A nanobody against the Holliday junction resolvase RecU

The surface this nanobody covers on RecU, from Staphylococcaceae, has two parts. One is a helix near the N terminus, and the other is a neighbouring patch of loops and a short stretch of strand.

Target sequence: MNRKQANRGKWFETVIGNINRVYKQKNIAIIDKVATPISYNTRTGKARYQEKSTVDFVGCNNKGKYIAFDTKEVKIKNLPLKNVSDHQVKYLNDTKRMGAEAFLLVLFRYNDTCFKLDIDQFNDFKKQHERKSIPYEWFNENAELVRSGNGVIFDYLTDVDHIEN

Starting nanobody: QVQLQESGGGLVQAGGSLRLSCAASGSTSDLFAMGWYRQAPGKEREQVAGIFSNGFTFYADSVKGRFTISRDNDTVYLQMNSLKPEDTAVYYCAALAMLGGYRGGAIRYWGQGTQVTVSS

Every structure and outcome we discuss is computed, not measured. Numbering is sequential along each chain, with no antibody scheme. Each step mutates the best design so far and is compared with it.

1. We begin with F32->Y/F58->D/L96->G. F32 rests on target V152 and I153, F58 on target T14, and L96 on target W11 and I153. The mutations are predicted to make binding far worse, and we drop them. No reliable pose emerges. Losing two hydrophobic side chains may be responsible, but we cannot separate the three changes.

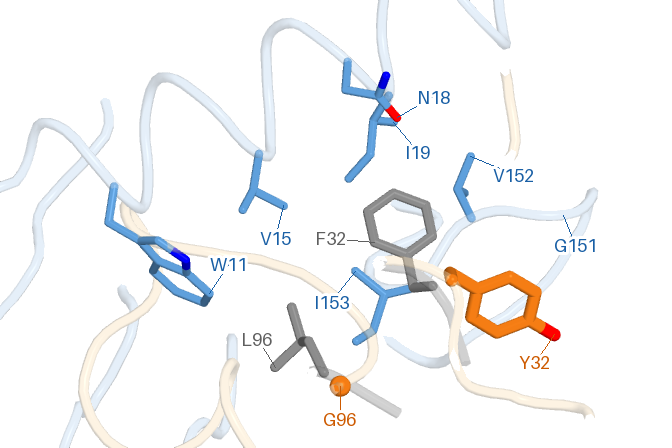
F32->Y and L96->G laid onto the earlier pose near target W11, V152 and I153, with old side chains gray, new ones orange and target residues blue. Each close-up shows one of several predicted models, with close polar atoms joined by dashes; the description keeps to bonds found in a majority of the models.

2. Next comes F56->W/A106->K/R108->N. F56 lies against target R21. A106 touches target I153 and hydrogen-bonds backbone to backbone with target D112, which also forms a salt bridge with binder R108. The predicted complex is greatly destabilized, so we keep the starting design. With no dependable pose, the cause is unclear, though losing the charge pair could contribute.

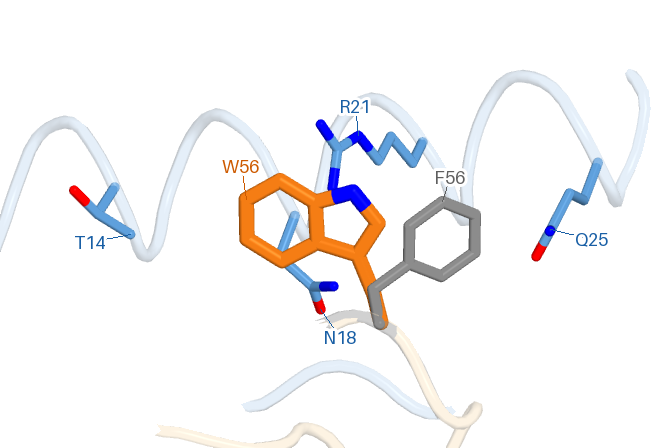
F56->W laid onto the earlier pose near target N18 and R21.

3. L99->N changes a CDR3 leucine that only grazes target S148. The predicted effect on binding is positive, and this becomes the best design so far. N99 makes a backbone hydrogen bond to S148, and binder Q47 now meets target W11. A polar side chain probably suits this lightly buried spot better than leucine.

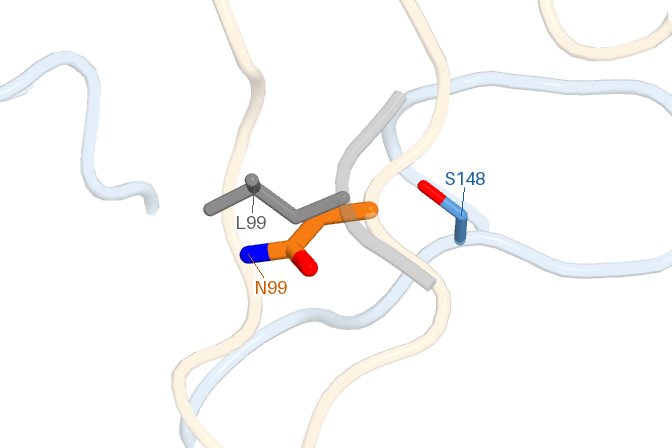
L99->N beside target S148.

4. Now we try A97->G/Y102->F/G104->K. A97 brushes target I153, Y102 has a backbone hydrogen bond to target R147, and G104 skims target residues 145 to 147. Modelled binding is essentially unaltered, and we leave these out. G97 still brushes I153 and F102 has no lasting contact, while K104 lies on target L145 and hydrogen-bonds to target N140. Gains and losses may cancel.

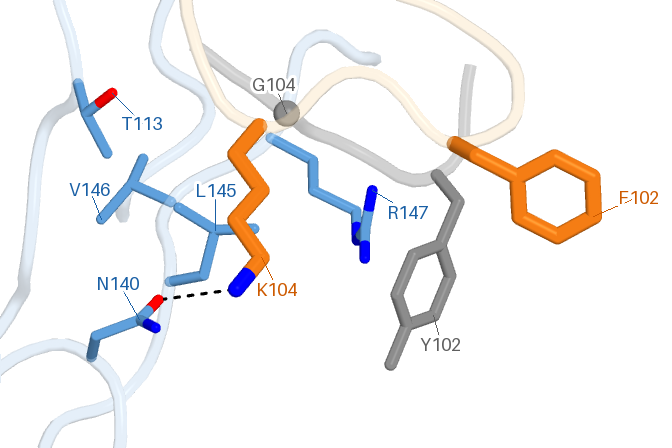
G104->K and Y102->F near target N140, L145 and R147.

5. F52->L alters a CDR2 ring that covers T14, V15 and N18 on the target helix. The nanobody is predicted to bind better, so we keep it. The pose shifts, and L52 touches target W11 and N18. Binder Y37 and Q47 gain hydrogen bonds to target R109, and binder F32 moves from target V152 to V15. Binder F58 leaves T14, and binder E44 loses a salt bridge to target K75. The benefit may come from this rearrangement more than from leucine itself.

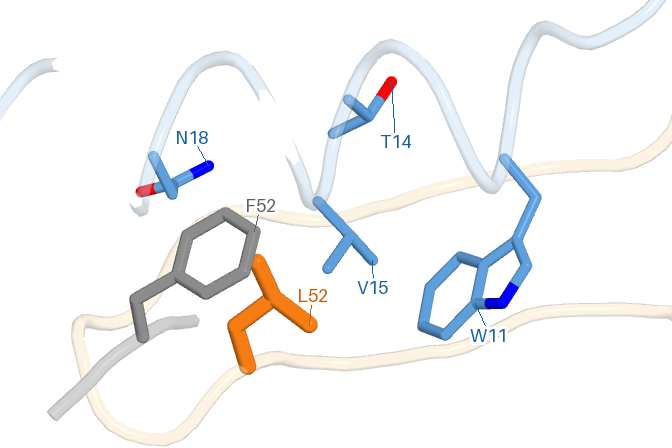
F52->L against target W11, T14, V15 and N18.

6. We turn to A33->I/L52->F/L96->F. A33 hardly reaches target W11, L52 touches target W11 and N18, and L96 now lies on target D112 and I153. The predicted complex is greatly stabilized, and all three go forward. The pose shifts again: I33 and F96 both press on W11, and F52 covers target T14, V15 and N18 once more. Binder F32 trades V15 for target I19 and V152, the salt bridge to target K75 returns, and the Y37 and Q47 bonds to target R109 go. Enclosing the large tryptophan ring plausibly helps, but this step cannot apportion credit.

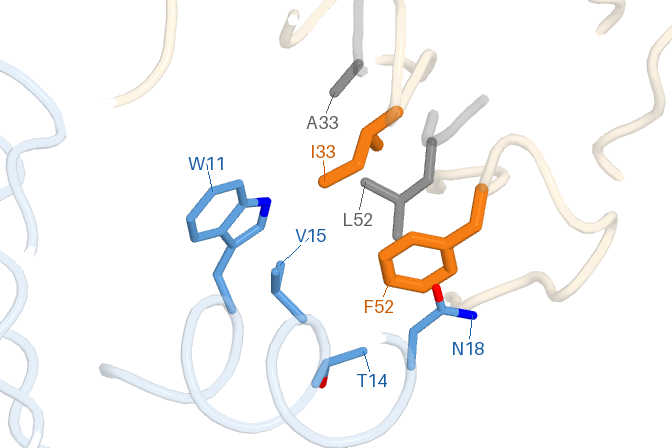
L52->F and A33->I by target W11, T14, V15 and N18.

7. F52->H swaps the ring lying on target T14, V15 and N18. The predicted effect is strongly negative, and F52 stays. The variant finds no convincing pose. Histidine is smaller and more polar, and probably covers the threonine methyl and the valine poorly.

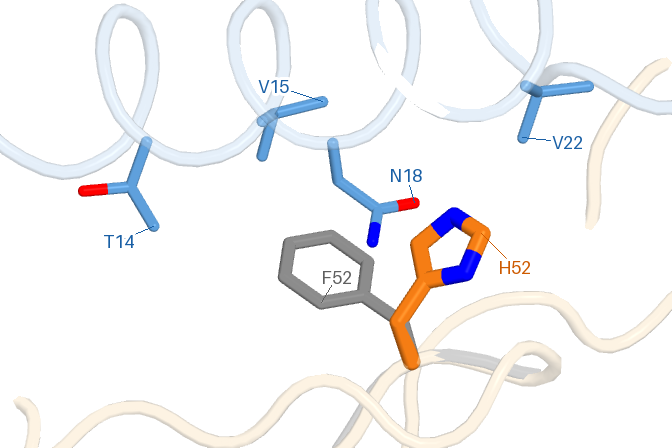
F52->H laid onto the earlier pose near target T14, V15 and N18.

8. F96->Y adds a hydroxyl to a ring packed against target W11. Computed binding is about the same, so we retain F96. Y96 keeps the W11 contact and hydrogen-bonds to target R109. The new bond may only repay the cost of pulling the hydroxyl out of water.

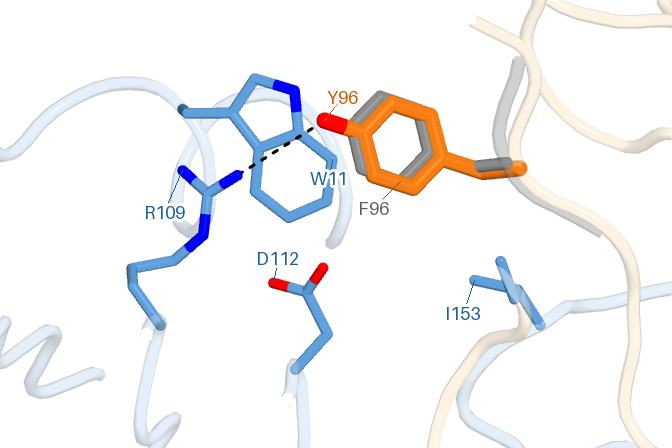
F96->Y near target W11 and R109.

9. With F52->P we again replace the side chain on target T14, V15 and N18. The nanobody is predicted to bind far worse, and we discard the mutation. No trustworthy pose results. Proline lacks phenylalanine's reach and may also distort the CDR2 backbone.

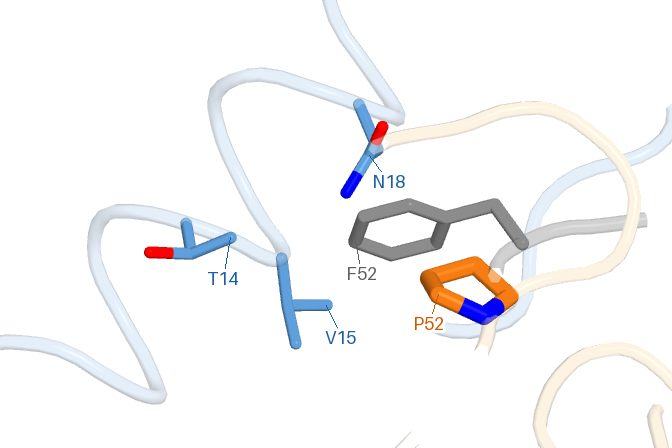
F52->P near target T14, V15 and N18.

10. F58->Y modifies a ring that now touches both W11 and T14 of the target. The predicted complex is about as stable as before, and F58 stays. Y58 keeps both contacts and adds a hydrogen bond to W11. The shared ring presumably matters more than the hydroxyl.

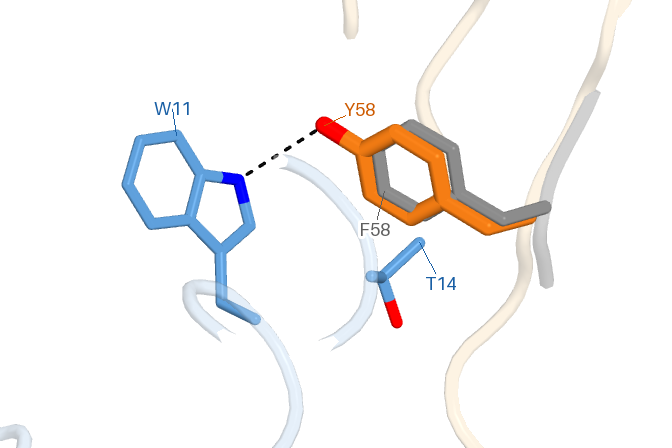
F58->Y beside target W11 and T14.

11. G105->I changes a CDR3 glycine that lightly touches target D112, T113, V146, S148 and F154. The predicted effect is negative, so glycine remains. I105 settles on target L145, binder F96 gains target D112 and I153, and binder R103 makes a backbone bond to target R147. However, binder I33 leaves target W11, and N99 and Y102 lose their backbone bonds to the target. A bulky, branched side chain seems to displace the loop.

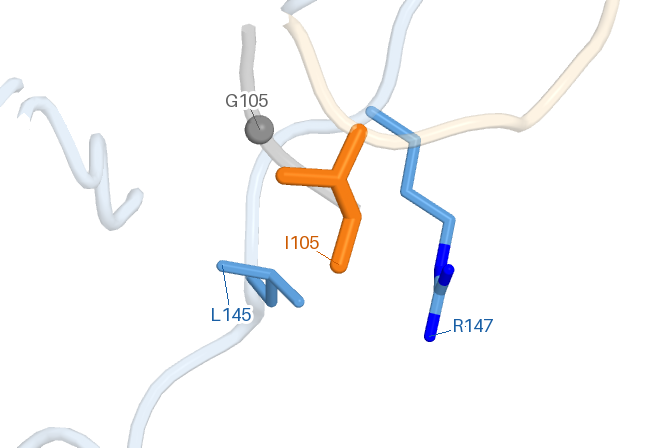
G105->I near target L145 and R147, with the old binder laid onto the new pose.

12. We revisit F52->L, now with I33 and F96 present and F52 on target T14, V15 and N18. Modelled binding is severely impaired, and we keep phenylalanine. L52 holds only N18, and binder F32 loses target I19. In step 5 leucine reached target W11 in a shifted pose; perhaps the larger residues around W11 now block that option. The same mutation can cut either way, depending on its neighbours.

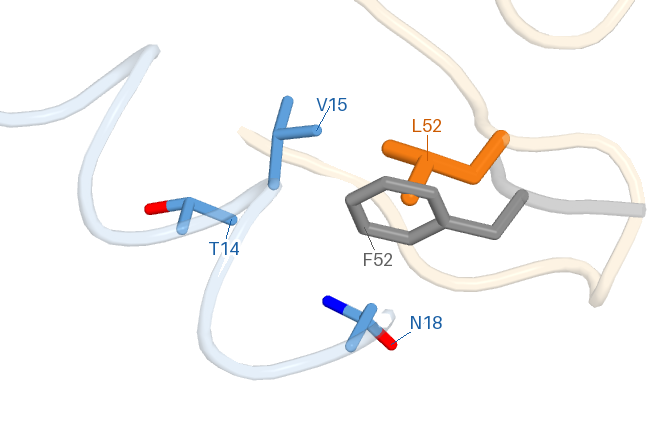
F52->L against target T14, V15 and N18.

13. R108->N removes an arginine that forms a salt bridge with target D112 and hydrogen-bonds to the backbone of target R109, close to that residue's positive charge. The nanobody is predicted to bind worse, so R108 stays. N108 manages only a hydrogen bond to D112. The arginine's attractions apparently outweigh the repulsion. This loss is smaller than in step 2, suggesting that the other mutations contributed there.

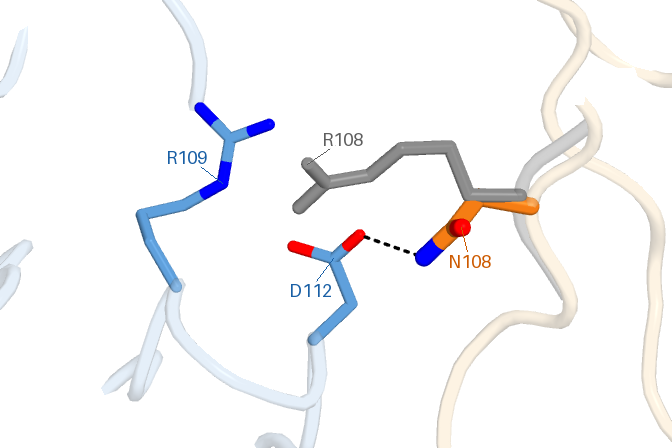
R108->N by target R109 and D112.

14. Consider A97->I/G105->N/A106->N. A97 skims target I153, G105 sits loosely near target D112 and F154, and A106 has its backbone bond to D112 while touching I153 and F154. The predicted complex is essentially unchanged in stability, and we pass over these mutations. I97 still only skims I153, and neither asparagine holds a contact. Binder M98 loses target S148 and Y102 loses target R147, but binder I107 takes up D112 and I153, and R103 bonds to target N140. The loop seems to compensate, so glycine is not indispensable at 105.

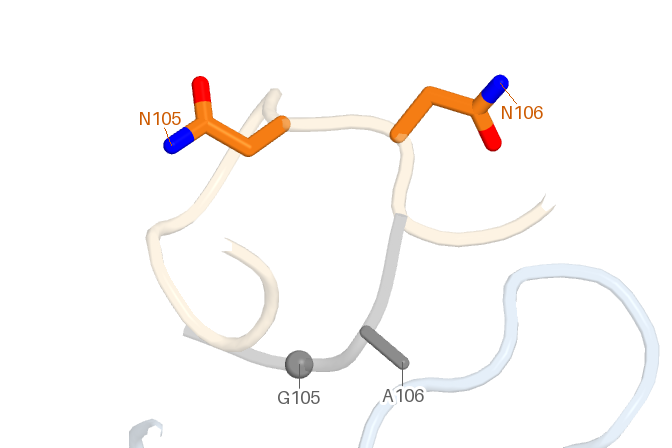
A106->N and G105->N, with the old binder laid onto the new pose and no target residue close enough to draw.

15. F96->N replaces a ring resting on target W11. The predicted effect is strongly negative, and F96 is retained. No credible pose appears. Leucine, phenylalanine and tyrosine have all supported a pose here, so the position probably needs a sizeable nonpolar surface.

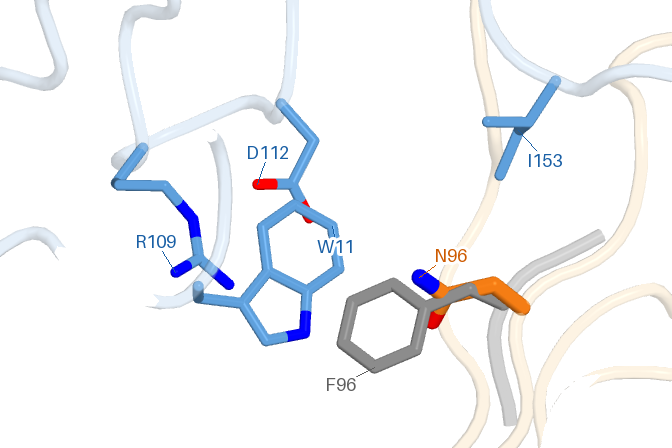
F96->N laid onto the earlier pose near target W11, R109, D112 and I153.

16. F56->G strips away the side chain lying on target R21. Computed binding is roughly unaltered, and we stay with F56. G56 makes no persistent contact, which suggests that the packing on R21 contributes little.

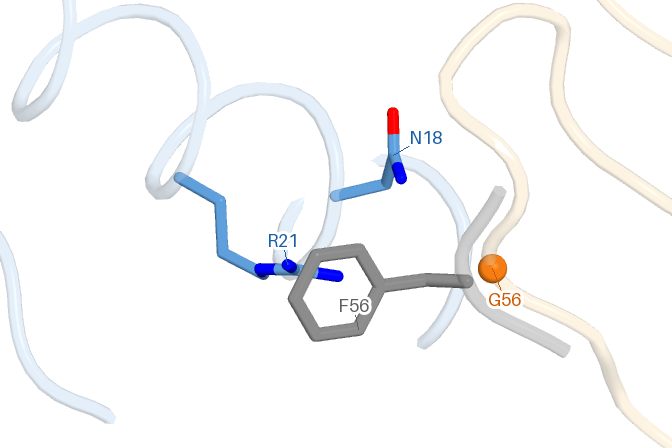
F56->G near target N18 and R21.

The best design overall comes from step 6. It carries A33->I/L96->F/L99->N, with F52 restored, and is predicted to bind far better than the start, with a confidently modelled interface.

Final nanobody: QVQLQESGGGLVQAGGSLRLSCAASGSTSDLFIMGWYRQAPGKEREQVAGIFSNGFTFYADSVKGRFTISRDNDTVYLQMNSLKPEDTAVYYCAAFAMNGGYRGGAIRYWGQGTQVTVSS

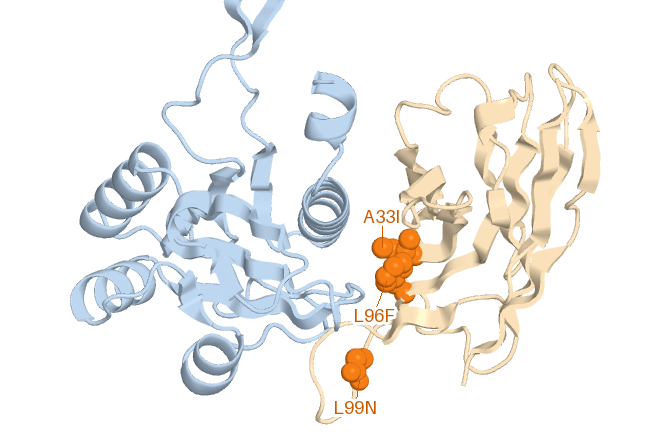
The whole final complex, with the target pale blue, the binder pale orange and side chains that differ from the start as orange spheres.

So what does this target want? The predictions favor hydrophobic cover around its W11, supplied by isoleucine at binder position 33 and rings at 58 and 96, where phenylalanine and tyrosine do about equally well. In that setting they favor phenylalanine at 52, across target T14, V15 and N18. Binder F32 and M98 cover target V152 and I153, though neither is tested alone. Arginine is favored at 108, facing target D112, and asparagine over leucine at 99, while the ring at 56 appears dispensable.

The predictions argue against a small polar residue at binder position 96, isoleucine at 105, and losing the charge at 108. Once I33 and F96 are in place, they also argue against histidine, proline or leucine at 52.